Side-chain changes in a nanobody against ClpS

The target was ClpS from Moraxellaceae, an adapter protein that delivers substrates to the ATP-dependent Clp protease.

Target sequence: MSEHDGDQEERHESDVATATPELARPPLYVVVLFNDDYTPMEFVILVLQQYFGLDLDRATEVMLSVHYEGKGVAGVYPRDIAETKAQLVNRHARAEGHPLLCQIEPQSI

The site was a helical surface of ClpS, and the binder was a nanobody (VHH) that met it with all three CDR loops and part of its framework.

Starting nanobody sequence: QLQLVESGGGLVQAGGSMRLSCAASRNIVKYVVGWHRQAPGKQRELVAKILRGFTYYADSVKGRFTISRDNTKNTVYLQMNSLKVEDTAVYYCAARNKMTGETYWGQGTQVTVSS

The predicted pose of the binder on its target:
């Protein structure tokens, strides 16, 4: 009948006496940039600032990590947001003629 | 508890050269180390950064400044050539541990370029 009435029935006495398990949190996803030999450093910095809100100091750190470690973390978000950001970055890179690859990965728990 | 001590600042004529040193109290191989500067009345700005052998330079200093490191001395250097009056600022060394996110700053060293 009214399954949405979970809120409506919520405050009966039985709710008070029984502890419920903590609600599962949505999994988070890491947005990752991968190194390549062709994408300019300045474009990687631009992407980090524009799509991930990093200031110049943090954006340059991530850019250097992409070079040194082969990849760098741009941010962590719920899946739909992370997917949207990766798609926007890849579209922008291709529009500028850059092979920069941005993907998401599940965050390790 | 990483301590950073800058040295090498002072007064220099335009067109001259100067080398700044940033001595660290322990090994900094894993740190992202950089130089920032702050001119009077201006915001602090990034000058150069180094992670292992990879470097970044702000456009205003590219081709004139070189950041380098000597791991045997736990020291990072900023070689500044072709200095301009606009380079006058307090120069700060900063090191950031990527694993913890903590950033350590030196006290700064004054560089004054006279015309």
């Amino acid at each position: 009948m009214s399954e949405h009435d979970g809120d409506q029935e919520e405050r009966h006495e039985s709710d008070v006496a029984t502890a419920t398990p903590e609600l599962a949190r949505p999994p988070l996803y890491v947005v990752v940039l991968f190194n390549d030999d062709y994408t300019p450093m300045e474009f990687v910095i631009l992407v980090l600032q524009q799509y991930f809100g990093l200031d110049l100091d943090r954006a340059t750190e991530v850019m250097l990590s992409v070079h040194y470690e082969g990849k760098g973390v741009a941010g962590v978000y719920p899946r739909d947001i992370a997917e949207t950001k990766a798609q926007l970055v890849n579209r922008h890179a291709r529009a500028e003629g850059h092979p920069l690859l941005c993907q998401i990965e599940p965050q390790s728990i | 508890q990483l301590q950073l001590v800058e040295s090498g600042g002072g007064l220099v004529q335009a067109g001259g050269s100067m080398r700044l040193s940033c001595a660290a109290s322990r090994n900094i191989v894993k740190y992202v180390v950089g130089w920032h500067r702050q001119a009077p009345g201006k915001q602090r700005e990034l000058v150069a950064k180094i992670l292992r052998g990879f470097t970044y330079y702000a456009d205003s200093v590219k081709g004139r400044f070189t950041i380098s490191r000597d791991n045997t001395k736990n020291t990072v250097y900023l070689q500044m050539n072709s200095l301009k009056v606009e380079d006058t600022a307090v120069y700060y060394c900063a090191a950031r541990n990527k694993m913890t996110g903590e950033t350590y700053w030196g006290q700064g060293t004054q560089v004054t370029v006279s015309s």

Residues are numbered sequentially along each chain, not by an antibody scheme. On the target, the site included a charged cluster (D57, R58 and E61), a largely nonpolar patch (M41, I45, T60, M63 and L64) and the rings of H67 and Y68. Each variant was compared with the template, meaning the best design up to that point, beginning with the sequence above. All structures, and all gains, losses and neutral effects, were estimated by computation rather than measured.

1. T103E, in CDR3, was predicted to be beneficial. The threonine had made no lasting contact with the target, whereas the glutamate formed a salt bridge with target R58. The change also put like charges near each other: binder E103 by target D57, and binder K49 by target R58. The new ion pair apparently outweighed these costs, and the variant became the template.

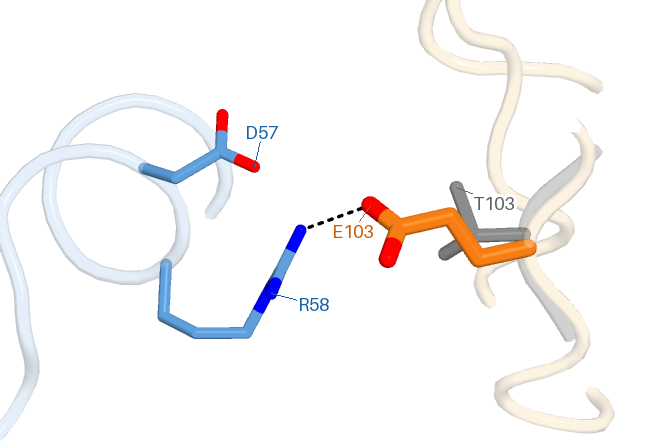
T103E, with the old side chain in gray, the new one in orange, and target D57 and R58 in blue. Throughout, dashed lines are the polar contacts of just the one model drawn; only those that persist from model to model count as bonds in the text.

2. R96Y, in CDR3, was expected to reduce affinity sharply. The arginine had lain against target R58 and E61 and formed a salt bridge with E61, despite sharing the charge of R58. The tyrosine variant could not be placed reliably on the target, so its contacts were unknown. Loss of the positive charge facing E61 was a likely cause, and the template kept R96.

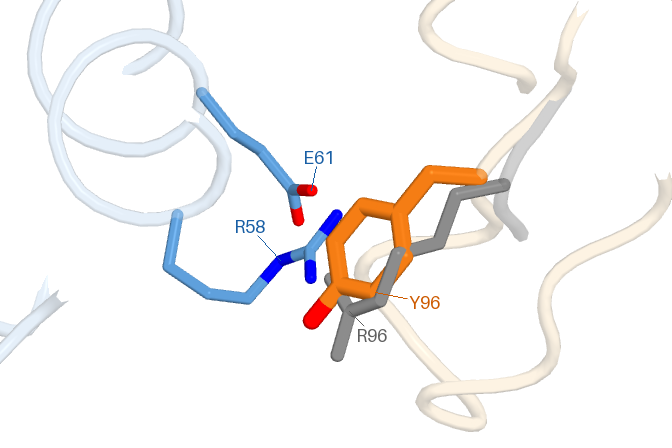
R96Y, shown with target R58 and E61.

3. With R52L, in CDR2, predicted binding was much weaker. The arginine had rested against target Y68 and made a hydrogen bond to it, while the leucine variant gave no dependable model of the complex. Leucine is shorter, branched and uncharged, and this variant alone could not show which difference mattered. R52 stayed.

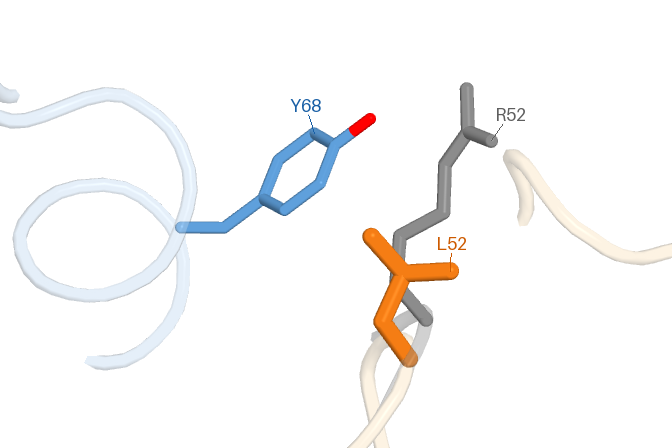
R52L beside target Y68.

4. K49N, in CDR2, was predicted to be strongly deleterious. The lysine had formed a salt bridge with target D57, made hydrogen bonds to the D57 backbone and to T60, and lain along T60 and L64, although it also sat near the positive R58. With asparagine, the binding arrangement became uncertain. A short, neutral amide probably could supply neither the ion pair nor the packing, and the change was dropped.

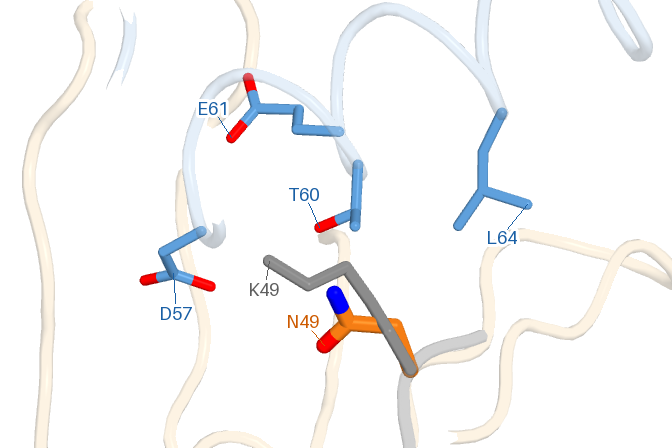
K49N among target D57, T60, E61 and L64.

5. V32F, in CDR1, was expected to enhance affinity greatly. Valine had touched only target E61, whereas phenylalanine reached L64 as well, plausibly covering more nonpolar surface. Nearby contacts shifted too. Binder K49 gained packing and a salt bridge with target E61, lost its hydrogen bonds to T60 and the D57 backbone, and was no longer close to R58. Binder R96 added a salt bridge with target D57. The benefit may therefore have come from both the larger ring and the better pairing of charges around it. This variant, carrying T103E and V32F, became the template.

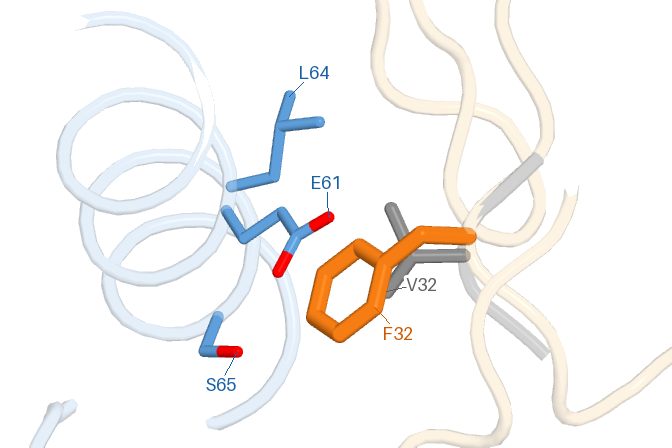
V32F with target E61, L64 and S65.

6. K49N was tried again on the new template, and predicted binding was once more far weaker. Here the lysine had paired with both D57 and E61 of the target while packing against T60, E61 and L64. No reliable complex emerged with asparagine. F32 evidently could not make up for the loss of a long, positive side chain at this acidic spot, so K49 was retained.

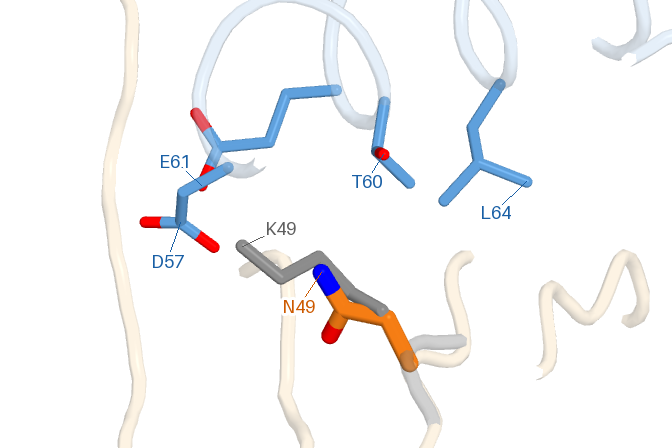
K49N, viewed with target D57, T60, E61 and L64.

7. Y56D, in CDR2, was predicted to be highly deleterious. The tyrosine had sat against target M41, I45, T60 and M63, and the aspartate variant had no well-defined position on the target. The change removed a broad ring and offered a small, charged group to a mostly hydrophobic patch, where shedding its water would probably be costly. The template was unchanged.

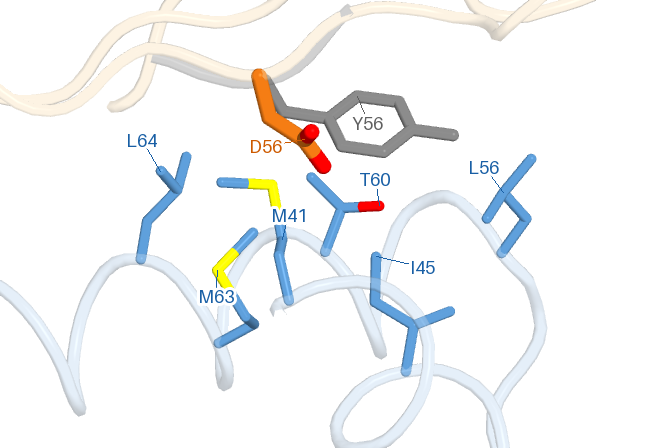
Y56D with nearby target residues, including M41, I45, T60 and M63.

8. R96W was expected to reduce affinity by a wide margin. In this template the arginine had made salt bridges with target D57 and E61, besides packing against R58 and E61. The tryptophan variant yielded no trustworthy structure of the complex. Together with R96Y, this suggested that aromatic bulk could not stand in for a positive charge here, and R96 remained.

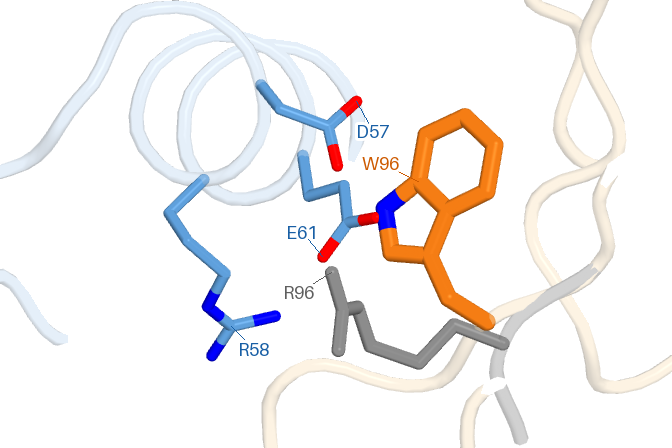
R96W alongside target D57, R58 and E61.

9. For F32H, predicted binding was much weaker. The phenylalanine had contacted target E61 and L64, but with histidine the nanobody's placement was uncertain. Histidine keeps a flat ring yet is far more polar. Since even valine had supported a defined interface, nonpolar character seemed to matter more than ring shape alone. F32 was kept.

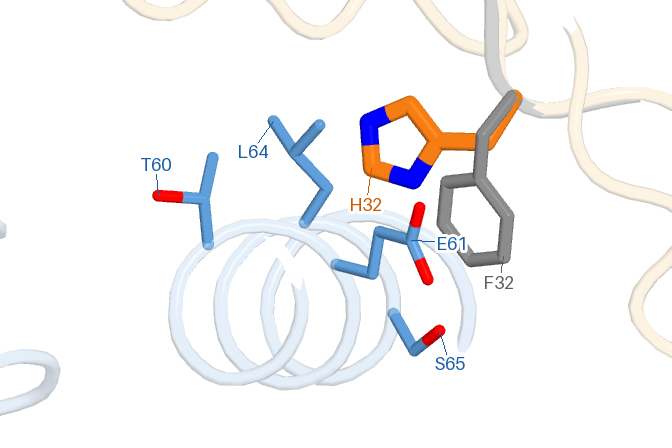
F32H near target T60, E61, L64 and S65.

10. Y56L was predicted to be strongly deleterious. The tyrosine ring had spanned target M41, I45, T60 and M63, and no contacts could be assigned with confidence to its replacement. Leucine is hydrophobic, so an unwelcome charge could not explain this result. It more likely lacked the reach or flat face to cover the patch, and it was not carried forward.

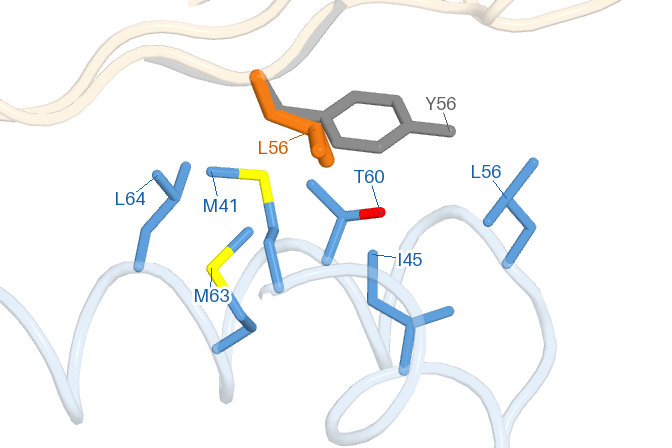
Y56L with the target surface around M41, I45, T60 and M63.

11. Y56T was expected to reduce affinity severely. Again the tyrosine's packing on the patch around target I45 and M63 gave way to an unreliable model. Threonine is small and branches close to the backbone, so it probably could not fill the space left by the ring. The template kept Y56.

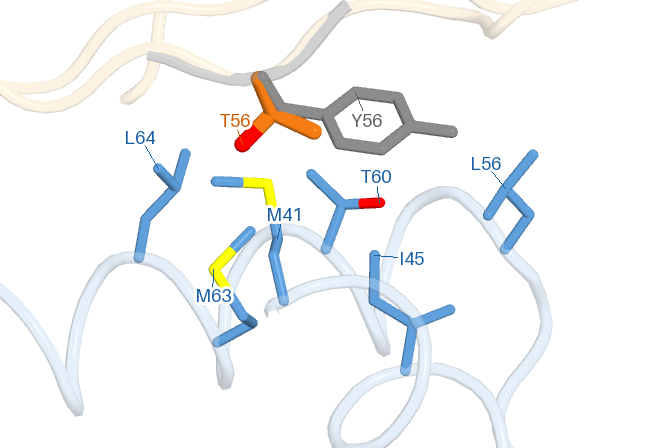
Y56T and neighboring target residues, among them M41, I45, T60 and M63.

12. F54I, in CDR2, was predicted to be neutral. Phenylalanine had leaned on target H67 and Y68, and isoleucine preserved those contacts while also touching L64. An aromatic ring thus seemed unnecessary at this position, even though it faced rings on the target. The added contact brought no clear advantage, and F54 stayed in the template.

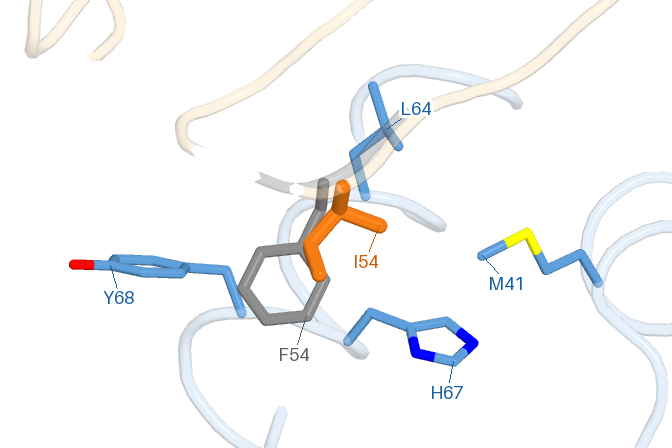
F54I with target M41, L64, H67 and Y68.

13. R52K left predicted binding about the same. Lysine still lay against target Y68 but lacked the hydrogen bond that arginine had made, so that bond appeared dispensable. Read beside R52L, the result pointed to length, flexibility or positive charge as the useful property, since lysine and arginine share all of these. The template retained R52.

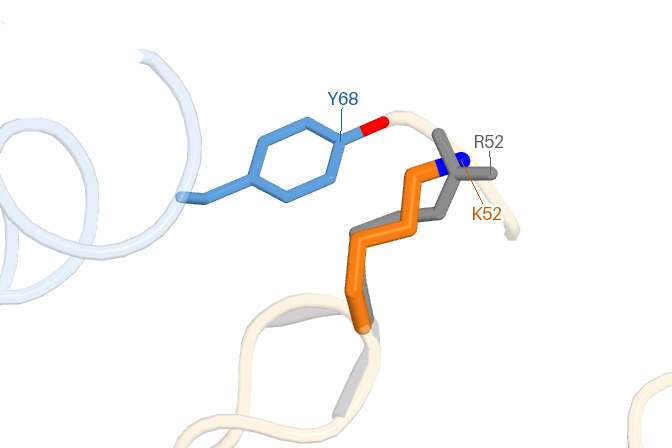
R52K next to target Y68.

14. F54W was predicted to be highly deleterious. Where phenylalanine had fitted against target H67 and Y68, tryptophan gave no convincing bound arrangement. Because isoleucine had been tolerated, a limit on size was a reasonable inference, with the fused rings of tryptophan perhaps too large for the space. The change was not kept.

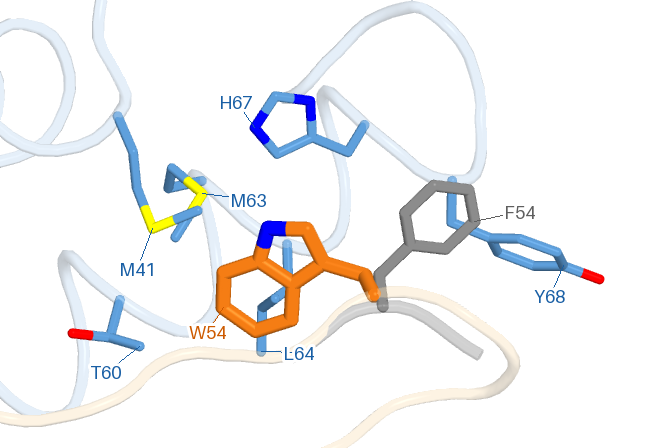
F54W amid target residues including M63, L64, H67 and Y68.

15. Y56F was expected to leave affinity essentially unchanged. Phenylalanine packed against target M41, I45, T60 and M63, just as tyrosine had. Given the large predicted losses with aspartate, leucine and threonine, this implied that the aromatic ring did the work and the hydroxyl added little. Y56 remained in the template.

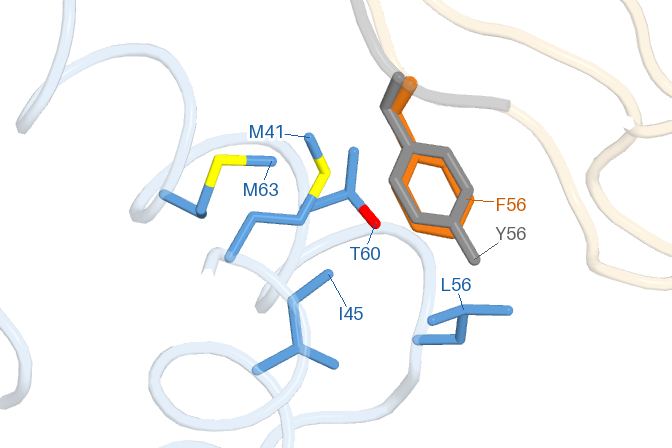
Y56F with target M41, I45, L56, T60 and M63.

16. With L51F, in CDR2, predicted binding was stronger. Leucine and phenylalanine both contacted target L64 and Y68, so the contact partners alone did not explain the gain. The larger ring may have covered the same hydrophobic surface more fully. This variant became the template.

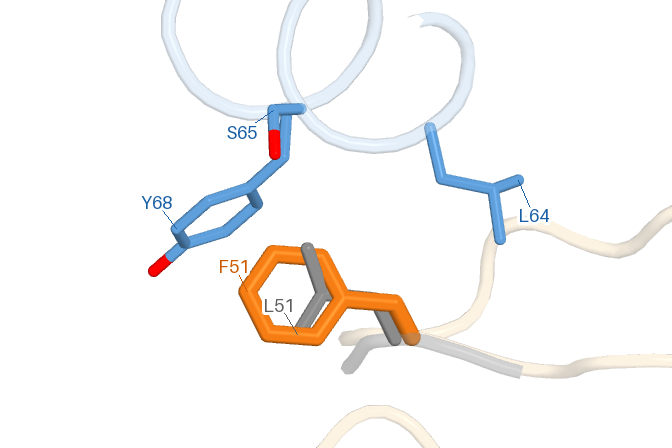
L51F beside target L64, S65 and Y68.

The best design of the series combined V32F, L51F and T103E. Its interface was modelled with confidence, and its predicted binding was far stronger than that of the starting nanobody.

Final nanobody sequence: QLQLVESGGGLVQAGGSMRLSCAASRNIVKYFVGWHRQAPGKQRELVAKIFRGFTYYADSVKGRFTISRDNTKNTVYLQMNSLKVEDTAVYYCAARNKMTGEEYWGQGTQVTVSS

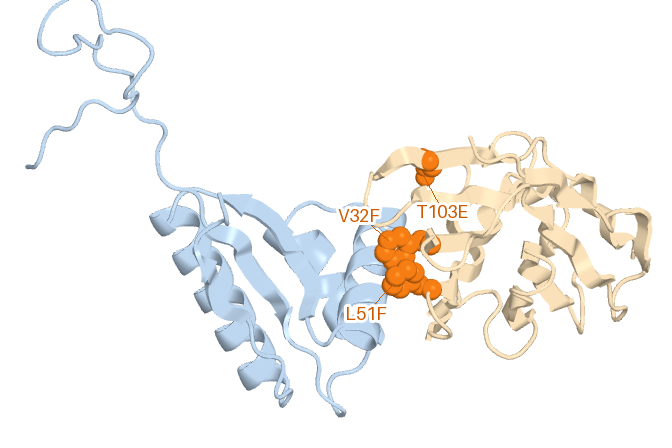
The whole final complex, with the target in pale blue, the binder in pale orange, and the side chains that differ from the start as orange spheres.

Overall, the predictions favored a binder with well-fitted hydrophobic side chains next to complementary charges. Phenylalanines at binder positions 32 and 51 were preferred over the smaller valine and leucine around target L64. Binder position 56 called for an aromatic ring, tyrosine or phenylalanine, against target I45, T60 and M63. Position 54 accepted phenylalanine or isoleucine against target H67 and Y68, and position 52 accepted arginine or lysine along Y68.

At the charged cluster, the predictions favored the long, positive binder residues K49 and R96 facing target D57 and E61, with binder E103 facing target R58. Binder H36, L46, K62 and K98 also contacted the target but were never varied, so their importance was untested. The changes to avoid, on these predictions, were replacing the positive side chains at binder positions 49, 52 or 96 with neutral ones, removing the ring at 56, putting a polar ring at 32, and enlarging 54 to tryptophan.